The target is a probable nicotinate-nucleotide adenylyltransferase from Roseburia. The site bound in the models combines a short strand, the loop that follows it and nearby helices, with exposed hydrophobic side chains bordered by charged ones. All structures and binding outcomes described here are computed, and none comes from an experiment.

Target sequence: MNIGILGGSFDPIHNGHLHMAKCAYESYALDQVWLIPAGHSPNKDEHGMTDAKDRFQMCKLAAQPYPWMTVSRLELDSAERSYTYRTMEKLSEQFPMHRFFFIMGGDSLDYFEQWKQPERIAKLATILVIPRDLFTIAALEKKIRLLQEQFPCDIRIVPCERFLMSSTKIRQALMRGEHPEHAFPEEVSAYIRRHHLYQS

The starting binder is a nanobody of 120 residues: EVQLVESGGGLVQPGGSLTLSCAASGFTSRPLLWAWYRQAPGKKRELVAGILNSGGTEYDDSVKGRFTISRDNAKNSVYLQMNSLRAEDTAVYYCARYFLDSSKKLSAVWGQGTLVTVSS

Structure prediction before any mutation:
């Protein structure tokens, strides 16, 4: 099967994440998209990251309306920091019958050669890049050509309507007691309220 | 054979309006995106407006509020309504139709262009 991979902290998952997954799924006729929540936040030793149980559950609730969307515990069940190339190695070993399509934003692609072992990721997956907006497609095409001069990689652009959403801005709004409209599905909103997440 | 044919260009005074049209023929797949580009003399071709298969639209800041992109799927056509035209809008306007090619990569077919001249 053709499987899209969307990683992130998902703290919380929001409609921007779902939008990215849907664009990739539809444009490239993927069979499924797997959400892979990060297990550890090495940059937040000051108690900044929401518990993995809550982030996983919110992802499950957000994915529920989409039979083609699955949430994986792969990185949550790991005791160590998960680099993307290691995640892709584990997926390829566990599921040799699947083709993986790694979904990222255009801003992430700008620094892709600085990731840990980017050529390994590109060997194990086709990369689907979602432009920030339509005006950045030409710059992404140029970046893709430059990367292909450095190592073999299959990187494809996903035309996608701009959707401005940030987990950080959502957390800040919730901490102020605001109710950000259209930020996430009602079931996620209800979970956040019931568990008092992102409250002051 | 796939083709895009633009029409509707011409000479217009500042503050005037024009409607550009682009008709596609020979395609067997739905587009992912339609776009209008323009190229002024001595400048690089630049995106003016786009409309996605979802119906979502995006505009360059310099034309936002003055230009409107629309499409007619039944006629396999895209349009650019240009209002409040300015001298800096003078350019050759190109339509582009984006699709996934046989290698499943994003590709575009381009029209030949239509000249818009805004001059008093």
């Amino acid at each position: 099967m053709n499987i899209g991979i969307l990683g992130g902290s998902f703290d919380p998952i929001h409609n921007g994440h779902l939008h990215m997954a849907k664009c990739a799924y539809e444009s490239y006729a993927l069979d499924q998209v797997w959400l892979i929540p990060a297990g550890h936040s090495p940059n937040k030793d000051e108690h900044g990251m929401t518990d993995a149980k809550d982030r996983f559950q919110m992802c499950k609730l957000a994915a529920q309306p989409y039979p083609w969307m699955t949430v994986s515990r792969l990185e949550l069940d790991s005791a160590e920091r998960s680099y993307t190339y290691r995640t892709m190695e584990k997926l390829s070993e566990q599921f040799p019958m699947h083709r993986f399509f790694f979904i990222m934003g255009g801003d992430s692609l700008d620094y892709f050669e600085q990731w840990k072992q980017p050529e390994r990721i590109a060997k194990l997956a086709t990369i689907l890049v979602i432009p920030r907006d339509l005006f950045t497609i030409a710059a992404l095409e140029k970046k893709i050509r430059l990367l292909q001069e450095q190592f073999p990689c299959d990187i494809r652009i996903v035309p996608c309507e701009r959707f401005l959403m940030s987990s950080t801005k959502i957390r800040q709004a919730l901490m102020r007691g605001e109710h950000p409209e259209h930020a996430f599905p009602e079931e996620v909103s209800a979970y956040i309220r019931r568990h008092h997440l992102y409250q002051s | 054979e796939v083709q895009l044919v633009e029409s509707g260009g011409g000479l217009v005074q500042p503050g005037g309006s024009l409607t550009l049209s682009c008709a596609a023929s020979g395609f067997t797949s739905r587009p992912l995106l339609w776009a209008w580009y323009r190229q002024a003399p001595g400048k690089k071709r630049e995106l003016v407006a786009g409309i996605l298969n979802s119906g979502g639209t995006e505009y360059d800041d310099s034309v936002k509020g003055r230009f409107t992109i629309s499409r007619d799927n039944a006629k396999n056509s895209v349009y650019l309504q240009m209002n409040s035209l300015r001298a800096e809008d003078t350019a050759v306007y190109y339509c582009a139709r984006y699709f996934l090619d046989s290698s499943k990569k994003l590709s575009a077919v381009w029209g030949q262009g239509t000249l818009v001249t805004v001059s008093s």

Residues are numbered sequentially along each chain, without an antibody numbering scheme. The binder surrounds target Leu134 with Leu33 from CDR1, Leu47 from the framework, and Leu52 and Glu58 from CDR2. Binder Leu32, Leu52 and Leu106 meet target Pro159, while CDR3 also reaches target Tyr28 and the strand carrying Arg156.

The first variant combines L100G and K105H in CDR3. Binder Leu100 rests against target Tyr28, and Lys105 lies against target Arg156. The variant shows poorer predicted binding than the start. Gly100 has no lasting contact, His105 only grazes target Tyr28, Ile155 and Arg156, and the backbone of binder Lys104 loses its hydrogen bond to Arg156. Glycine may both remove hydrophobic packing and loosen the loop, though either replacement could be responsible. The starting design stays.

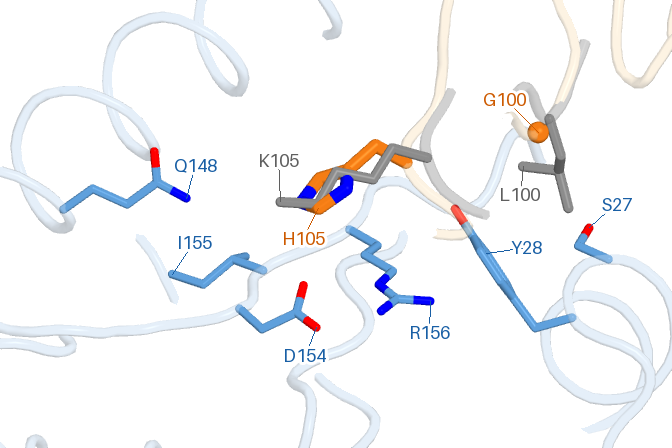
L100G and K105H near target Tyr28, Ile155 and Arg156, with old side chains in gray, new ones in orange and target residues in blue. In every panel, a dashed line is a polar contact in that particular model; a bond that most other predictions lack is treated as absent in the text.

G50H and E58R both fall in CDR2. Binder Gly50 brushes target Leu134. Binder Glu58 lies against target Asp133 and Leu134 and forms hydrogen bonds to the backbone of Leu134 and Arg162, despite sharing the negative charge of Asp133. Predicted affinity declines steeply from the best design so far, and neither replacement is kept. The binder can no longer be placed reliably, so its new contacts are unknown. Arginine might seem a good partner for Asp133, but it cannot accept hydrogen bonds as glutamate does, and histidine may not fit where glycine sat.

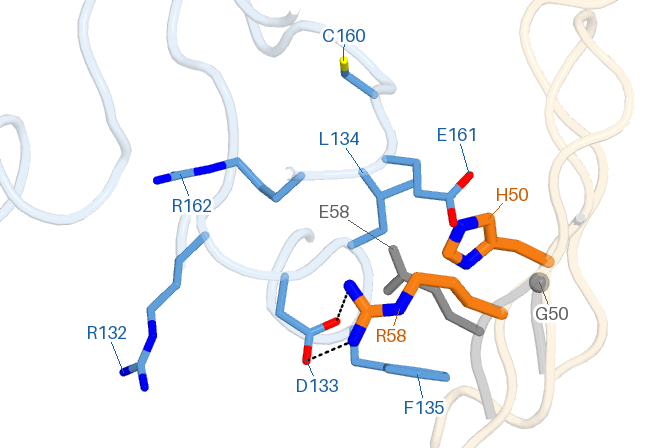
G50H and E58R beside target Asp133, Leu134 and Arg162.

The next variant makes two leucines aromatic, with L33F in CDR1 and L52F in CDR2. Binder Leu33 touches target Leu134, while Leu52 spans target Leu134, Pro159, Cys160 and Glu161. There is reason to expect that this pair makes binding stronger. Phe33 keeps Leu134 and extends to target Ile137 and Pro159, Phe52 retains the leucine's partners, and binder Ser54 gains a hydrogen bond to target Glu161. The rings probably cover this hydrophobic patch more fully, although their contributions cannot be separated. Both are carried forward.

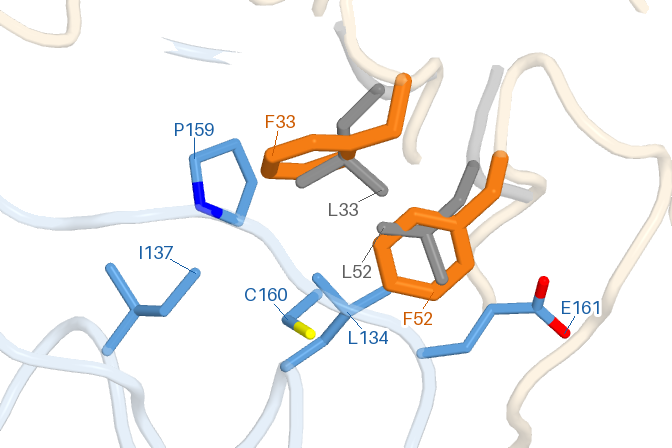
L33F and L52F with target Leu134, Ile137, Pro159, Cys160 and Glu161.

F33G is then paired with S107K. Binder Phe33 bridges target Leu134, Ile137 and Pro159, whereas Ser107 in CDR3 has no consistent partner. If these replacements are applied, binding is predicted to go down sharply, so both are dropped. The model finds no dependable arrangement of the complex. Removing the ring from the hydrophobic patch is the likelier cause, but an effect of the added lysine cannot be excluded.

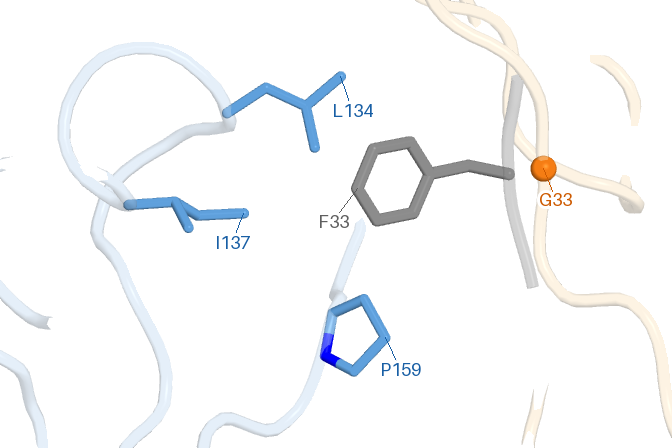
F33G, laid onto the earlier design's pose, with target Leu134, Ile137 and Pro159.

Another variant carries E58W and S103Y. Binder Glu58 hydrogen-bonds to the target backbone at Leu134 and Arg162, and Ser103 in CDR3 only skims target Arg156. In the prediction, this binder underperforms the best design so far by a wide margin and is set aside. Its position on the target is too uncertain for contacts to be read. Tryptophan is much bulkier than glutamate and lacks its carboxylate, so lost backbone bonds are a plausible reason, with the tyrosine's share unknown.

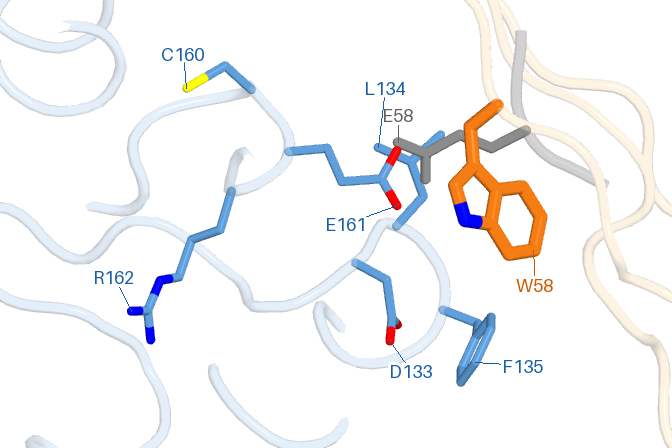
E58W among target Asp133, Leu134, Phe135 and Arg162.

S103L alone changes the binder serine that lies just within reach of target Arg156. The predicted outcome is essentially no change in affinity. Leu103 touches Arg156 as lightly as serine did, which suggests that a hydrophobic side chain adds little where it has almost no surface to bury. The best design so far keeps Ser103.

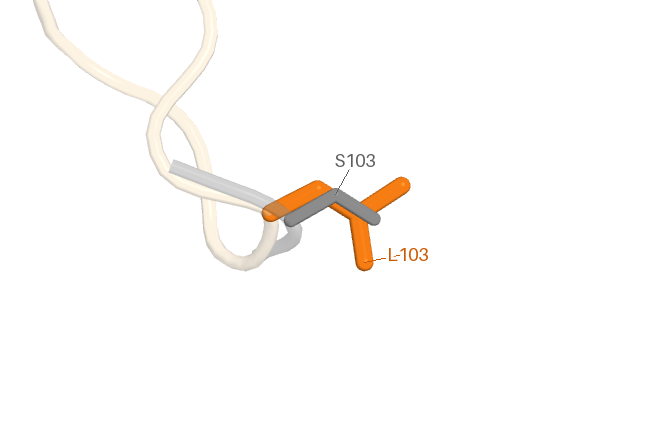
S103L on the binder, with no target residue close enough to be drawn.

L32W and Y59W put tryptophan into CDR1 and CDR2. Binder Leu32 sits on target Pro159, and Tyr59 makes glancing contact with target Phe135. The variant shows poorer modelled binding and is not kept. Trp32 reaches target Ile137 and Val158 as well as Pro159, while Trp59 remains at the fringe of Phe135. These contacts do not explain the decline, and they show that touching more of the target does not guarantee a better prediction.

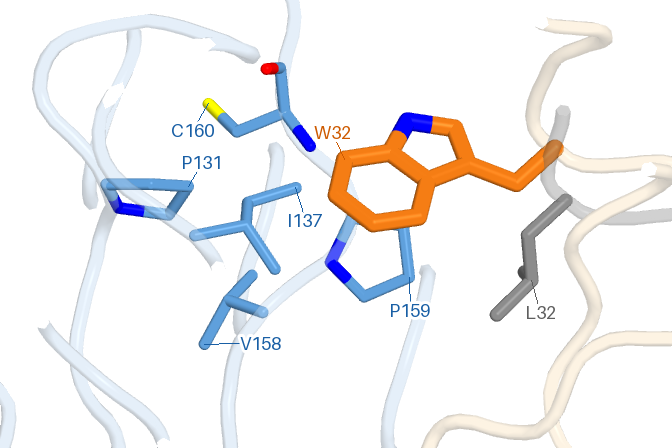
L32W near target Ile137, Val158 and Pro159.

F33W on its own enlarges the binder ring that rests on target Leu134, Ile137 and Pro159. Computed affinity falls far below that of the best design so far, and Phe33 stays. No trustworthy bound structure emerges. Because this is a single replacement, the loss belongs to position 33. The space there seems to accommodate leucine or phenylalanine, but not the larger indole with its polar nitrogen.

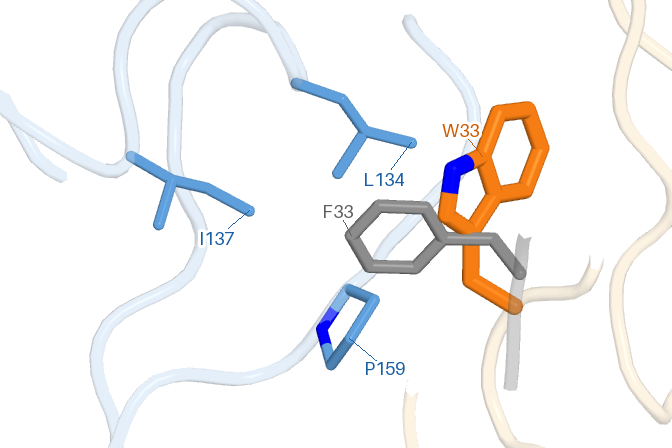
F33W with target Leu134, Ile137 and Pro159.

F52V and E58K come together in CDR2. Binder Phe52 covers target Leu134 and the stretch from Pro159 to Glu161, while Glu58 bonds to the target backbone beside Asp133. The pair is expected to make binding much weaker and is discarded. The model cannot settle on a placement for the binder. Valine probably leaves part of the patch uncovered, and lysine, although opposite in charge to Asp133, cannot accept hydrogen bonds. Either could account for the loss.

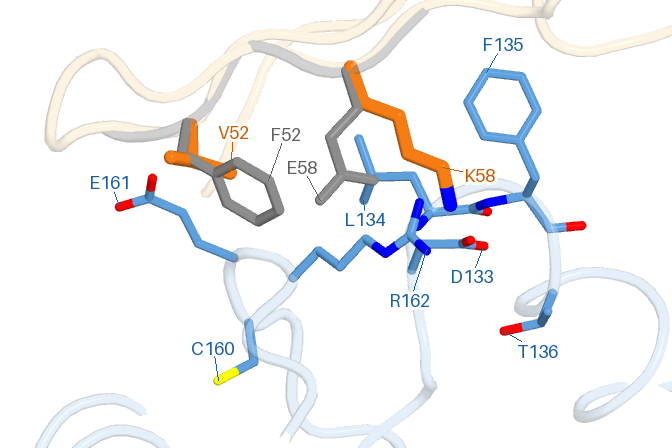
F52V and E58K, laid onto the earlier design's pose, near target Asp133, Leu134, Glu161 and Arg162.

The following variant combines G50F with F52H. Binder Gly50 lies at the edge of target Leu134, and Phe52 presses on that leucine and the loop around target Cys160. With these replacements, predicted binding goes down a long way, so neither is adopted. The bound geometry is again unresolved. A ring at position 50 may crowd the interface, as may have happened with histidine there, and the more polar His52 may suit the hydrophobic surface poorly.

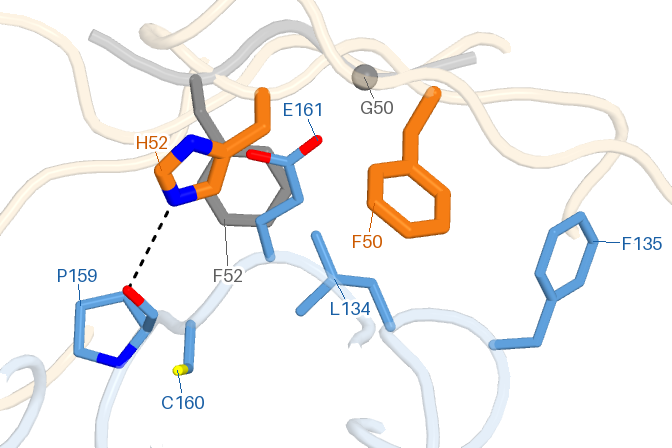
G50F and F52H beside target Leu134, Phe135, Pro159 and Cys160.

K104D reverses a charge in CDR3. Binder Lys104 leans on target Tyr28 in the best design so far, and its backbone forms a hydrogen bond to target Arg156. The binder with K104D is predicted to underperform that design, so lysine stays. Asp104 still touches Tyr28 and forms a salt bridge with Arg156, but the backbone bond is gone. An exposed salt bridge competes with water and may be worth less than the bond it displaces.

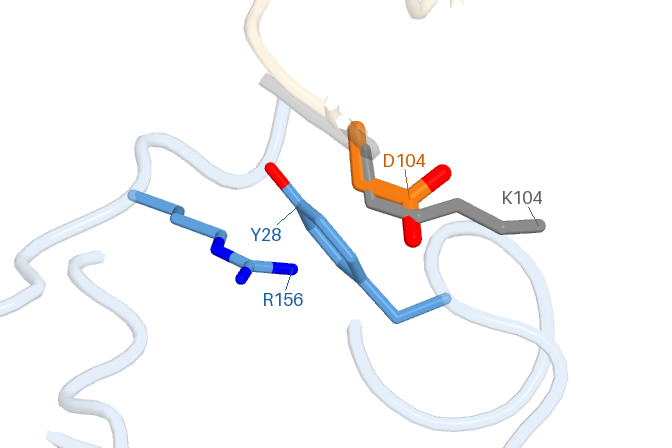
K104D with target Tyr28 and Arg156.

L100I and K105R are conservative replacements in the same loop, where binder Leu100 contacts target Tyr28 and Lys105 contacts target Arg156. The predicted outcome is a gain of affinity. Ile100 stays on Tyr28, while Arg105 forms a salt bridge with target Asp154 and a hydrogen bond to the backbone of target Ile155, despite sitting near the positive Arg156. Arginine's reach and broad charged group probably help, though isoleucine may contribute too. Both replacements enter the best design so far.

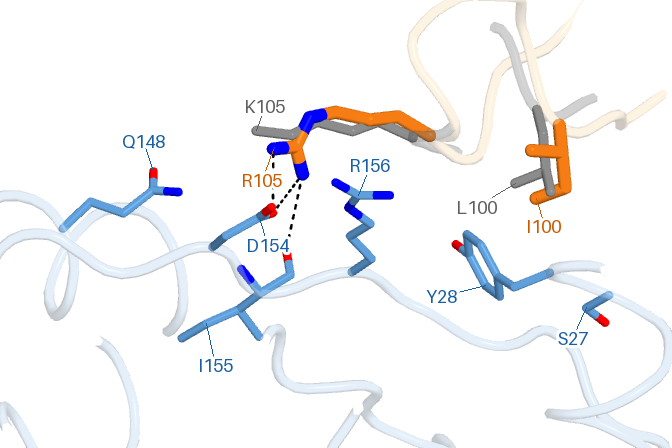
L100I and K105R near target Tyr28, Asp154, Ile155 and Arg156.

S54P and I100P introduce prolines into CDR2 and CDR3. Binder Ser54 hydrogen-bonds to target Glu161, and Ile100 lies against target Tyr28. This variant shows much poorer predicted binding and is left behind. Pro54 hardly meets Glu161, and although Pro100 retains Tyr28, binder Arg105 loses its bond to the backbone of target Ile155. Proline lacks serine's hydroxyl and restricts the backbone, so a missing hydrogen bond and altered loop shapes may both matter.

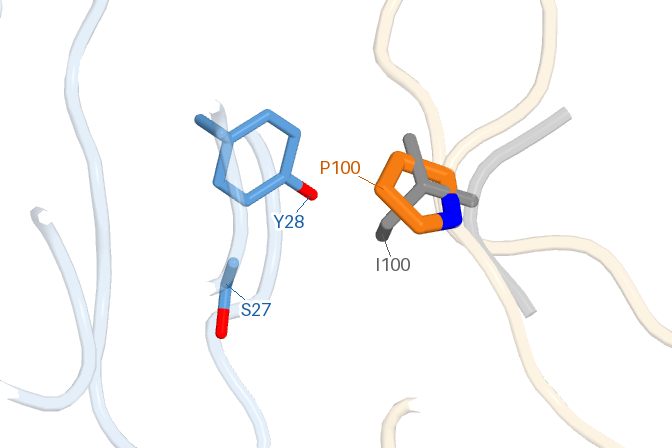
I100P beside target Ser27 and Tyr28.

L32Y is combined with S103P. Binder Leu32 contacts target Pro159, and Ser103 remains at the margin of target Arg156. Modelled affinity declines from the best design so far, which is retained. Tyr32 touches target Ser27 and Pro159 and hydrogen-bonds to the Ser27 backbone. The backbone of Pro103 bonds to Arg156, and binder Ile100 also reaches Ser27 and Pro159. The added contacts leave the decline unexplained, though fitting the large ring or the rigid proline may carry a cost.

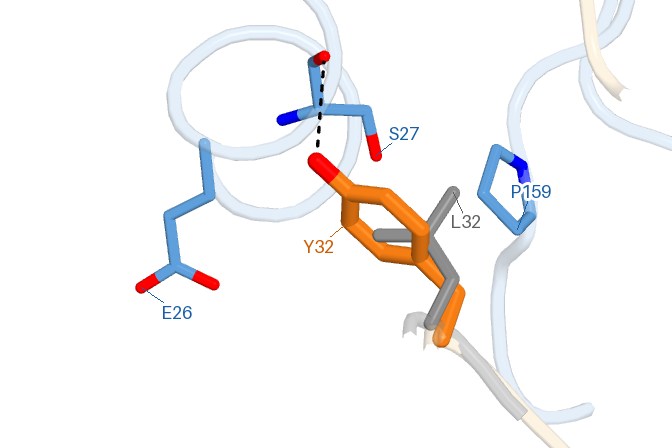
L32Y with target Glu26, Ser27 and Pro159.

L32A alone shortens the binder side chain that rests on target Pro159. There is reason to expect stronger binding from this replacement, and it is kept. Ala32 still touches Pro159, and binder Ile100 now reaches it too. The contact of binder Phe33 with target Ile137, seen earlier, is regained, while Arg105 gives up its bond to the backbone of target Ile155. A small residue may let its neighbors settle closer to the target, which would also fit the poorer predictions for the pairs containing Trp32 or Tyr32.

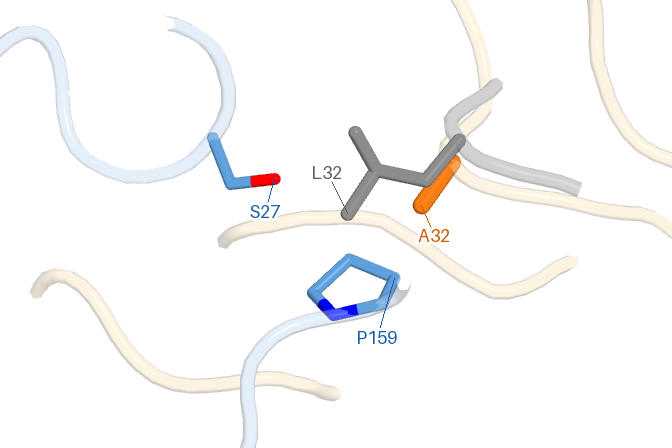
L32A near target Ser27 and Pro159.

The best design overall carries L32A, L33F, L52F, L100I and K105R. Its predicted binding is far better than that of the start, and its interface is modelled with confidence.

Final sequence: EVQLVESGGGLVQPGGSLTLSCAASGFTSRPAFWAWYRQAPGKKRELVAGIFNSGGTEYDDSVKGRFTISRDNAKNSVYLQMNSLRAEDTAVYYCARYFIDSSKRLSAVWGQGTLVTVSS

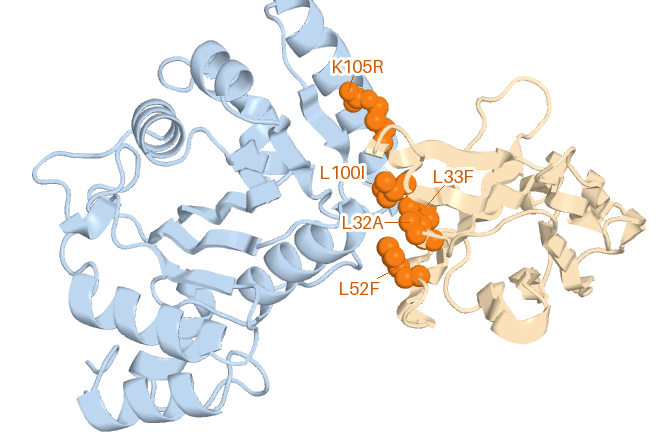
The whole final complex, with the target in pale blue, the binder in pale orange and the side chains that differ from the start as orange spheres.

The predictions favor a binder that covers target Leu134, Ile137 and Pro159 with hydrophobic side chains of suitable size: phenylalanine at positions 33 and 52, with a small alanine at 32. Binder Leu47 and Asp60 against target Phe135, and Leu106 against target Ile157 and Pro159, extend this surface but were never varied. In CDR2, the favored design keeps Glu58 for hydrogen bonds to the target backbone, Ser54 for target Glu161, and glycine at 50. In CDR3, it has an aliphatic Ile100 against target Tyr28, Lys104 with its backbone bonded to target Arg156, and Arg105 paired with target Asp154. Binder position 103 tolerates leucine without benefit.

The clearest things to avoid in the binder are tryptophan at 33 and aspartate at 104, since each lowers predicted binding on its own. Paired replacements also argue, less directly, against bulky rings at 32 or 50, glycine at 33 or 100, smaller or more polar residues at 52, proline at 54 or 100, and a positive or aromatic residue in place of Glu58.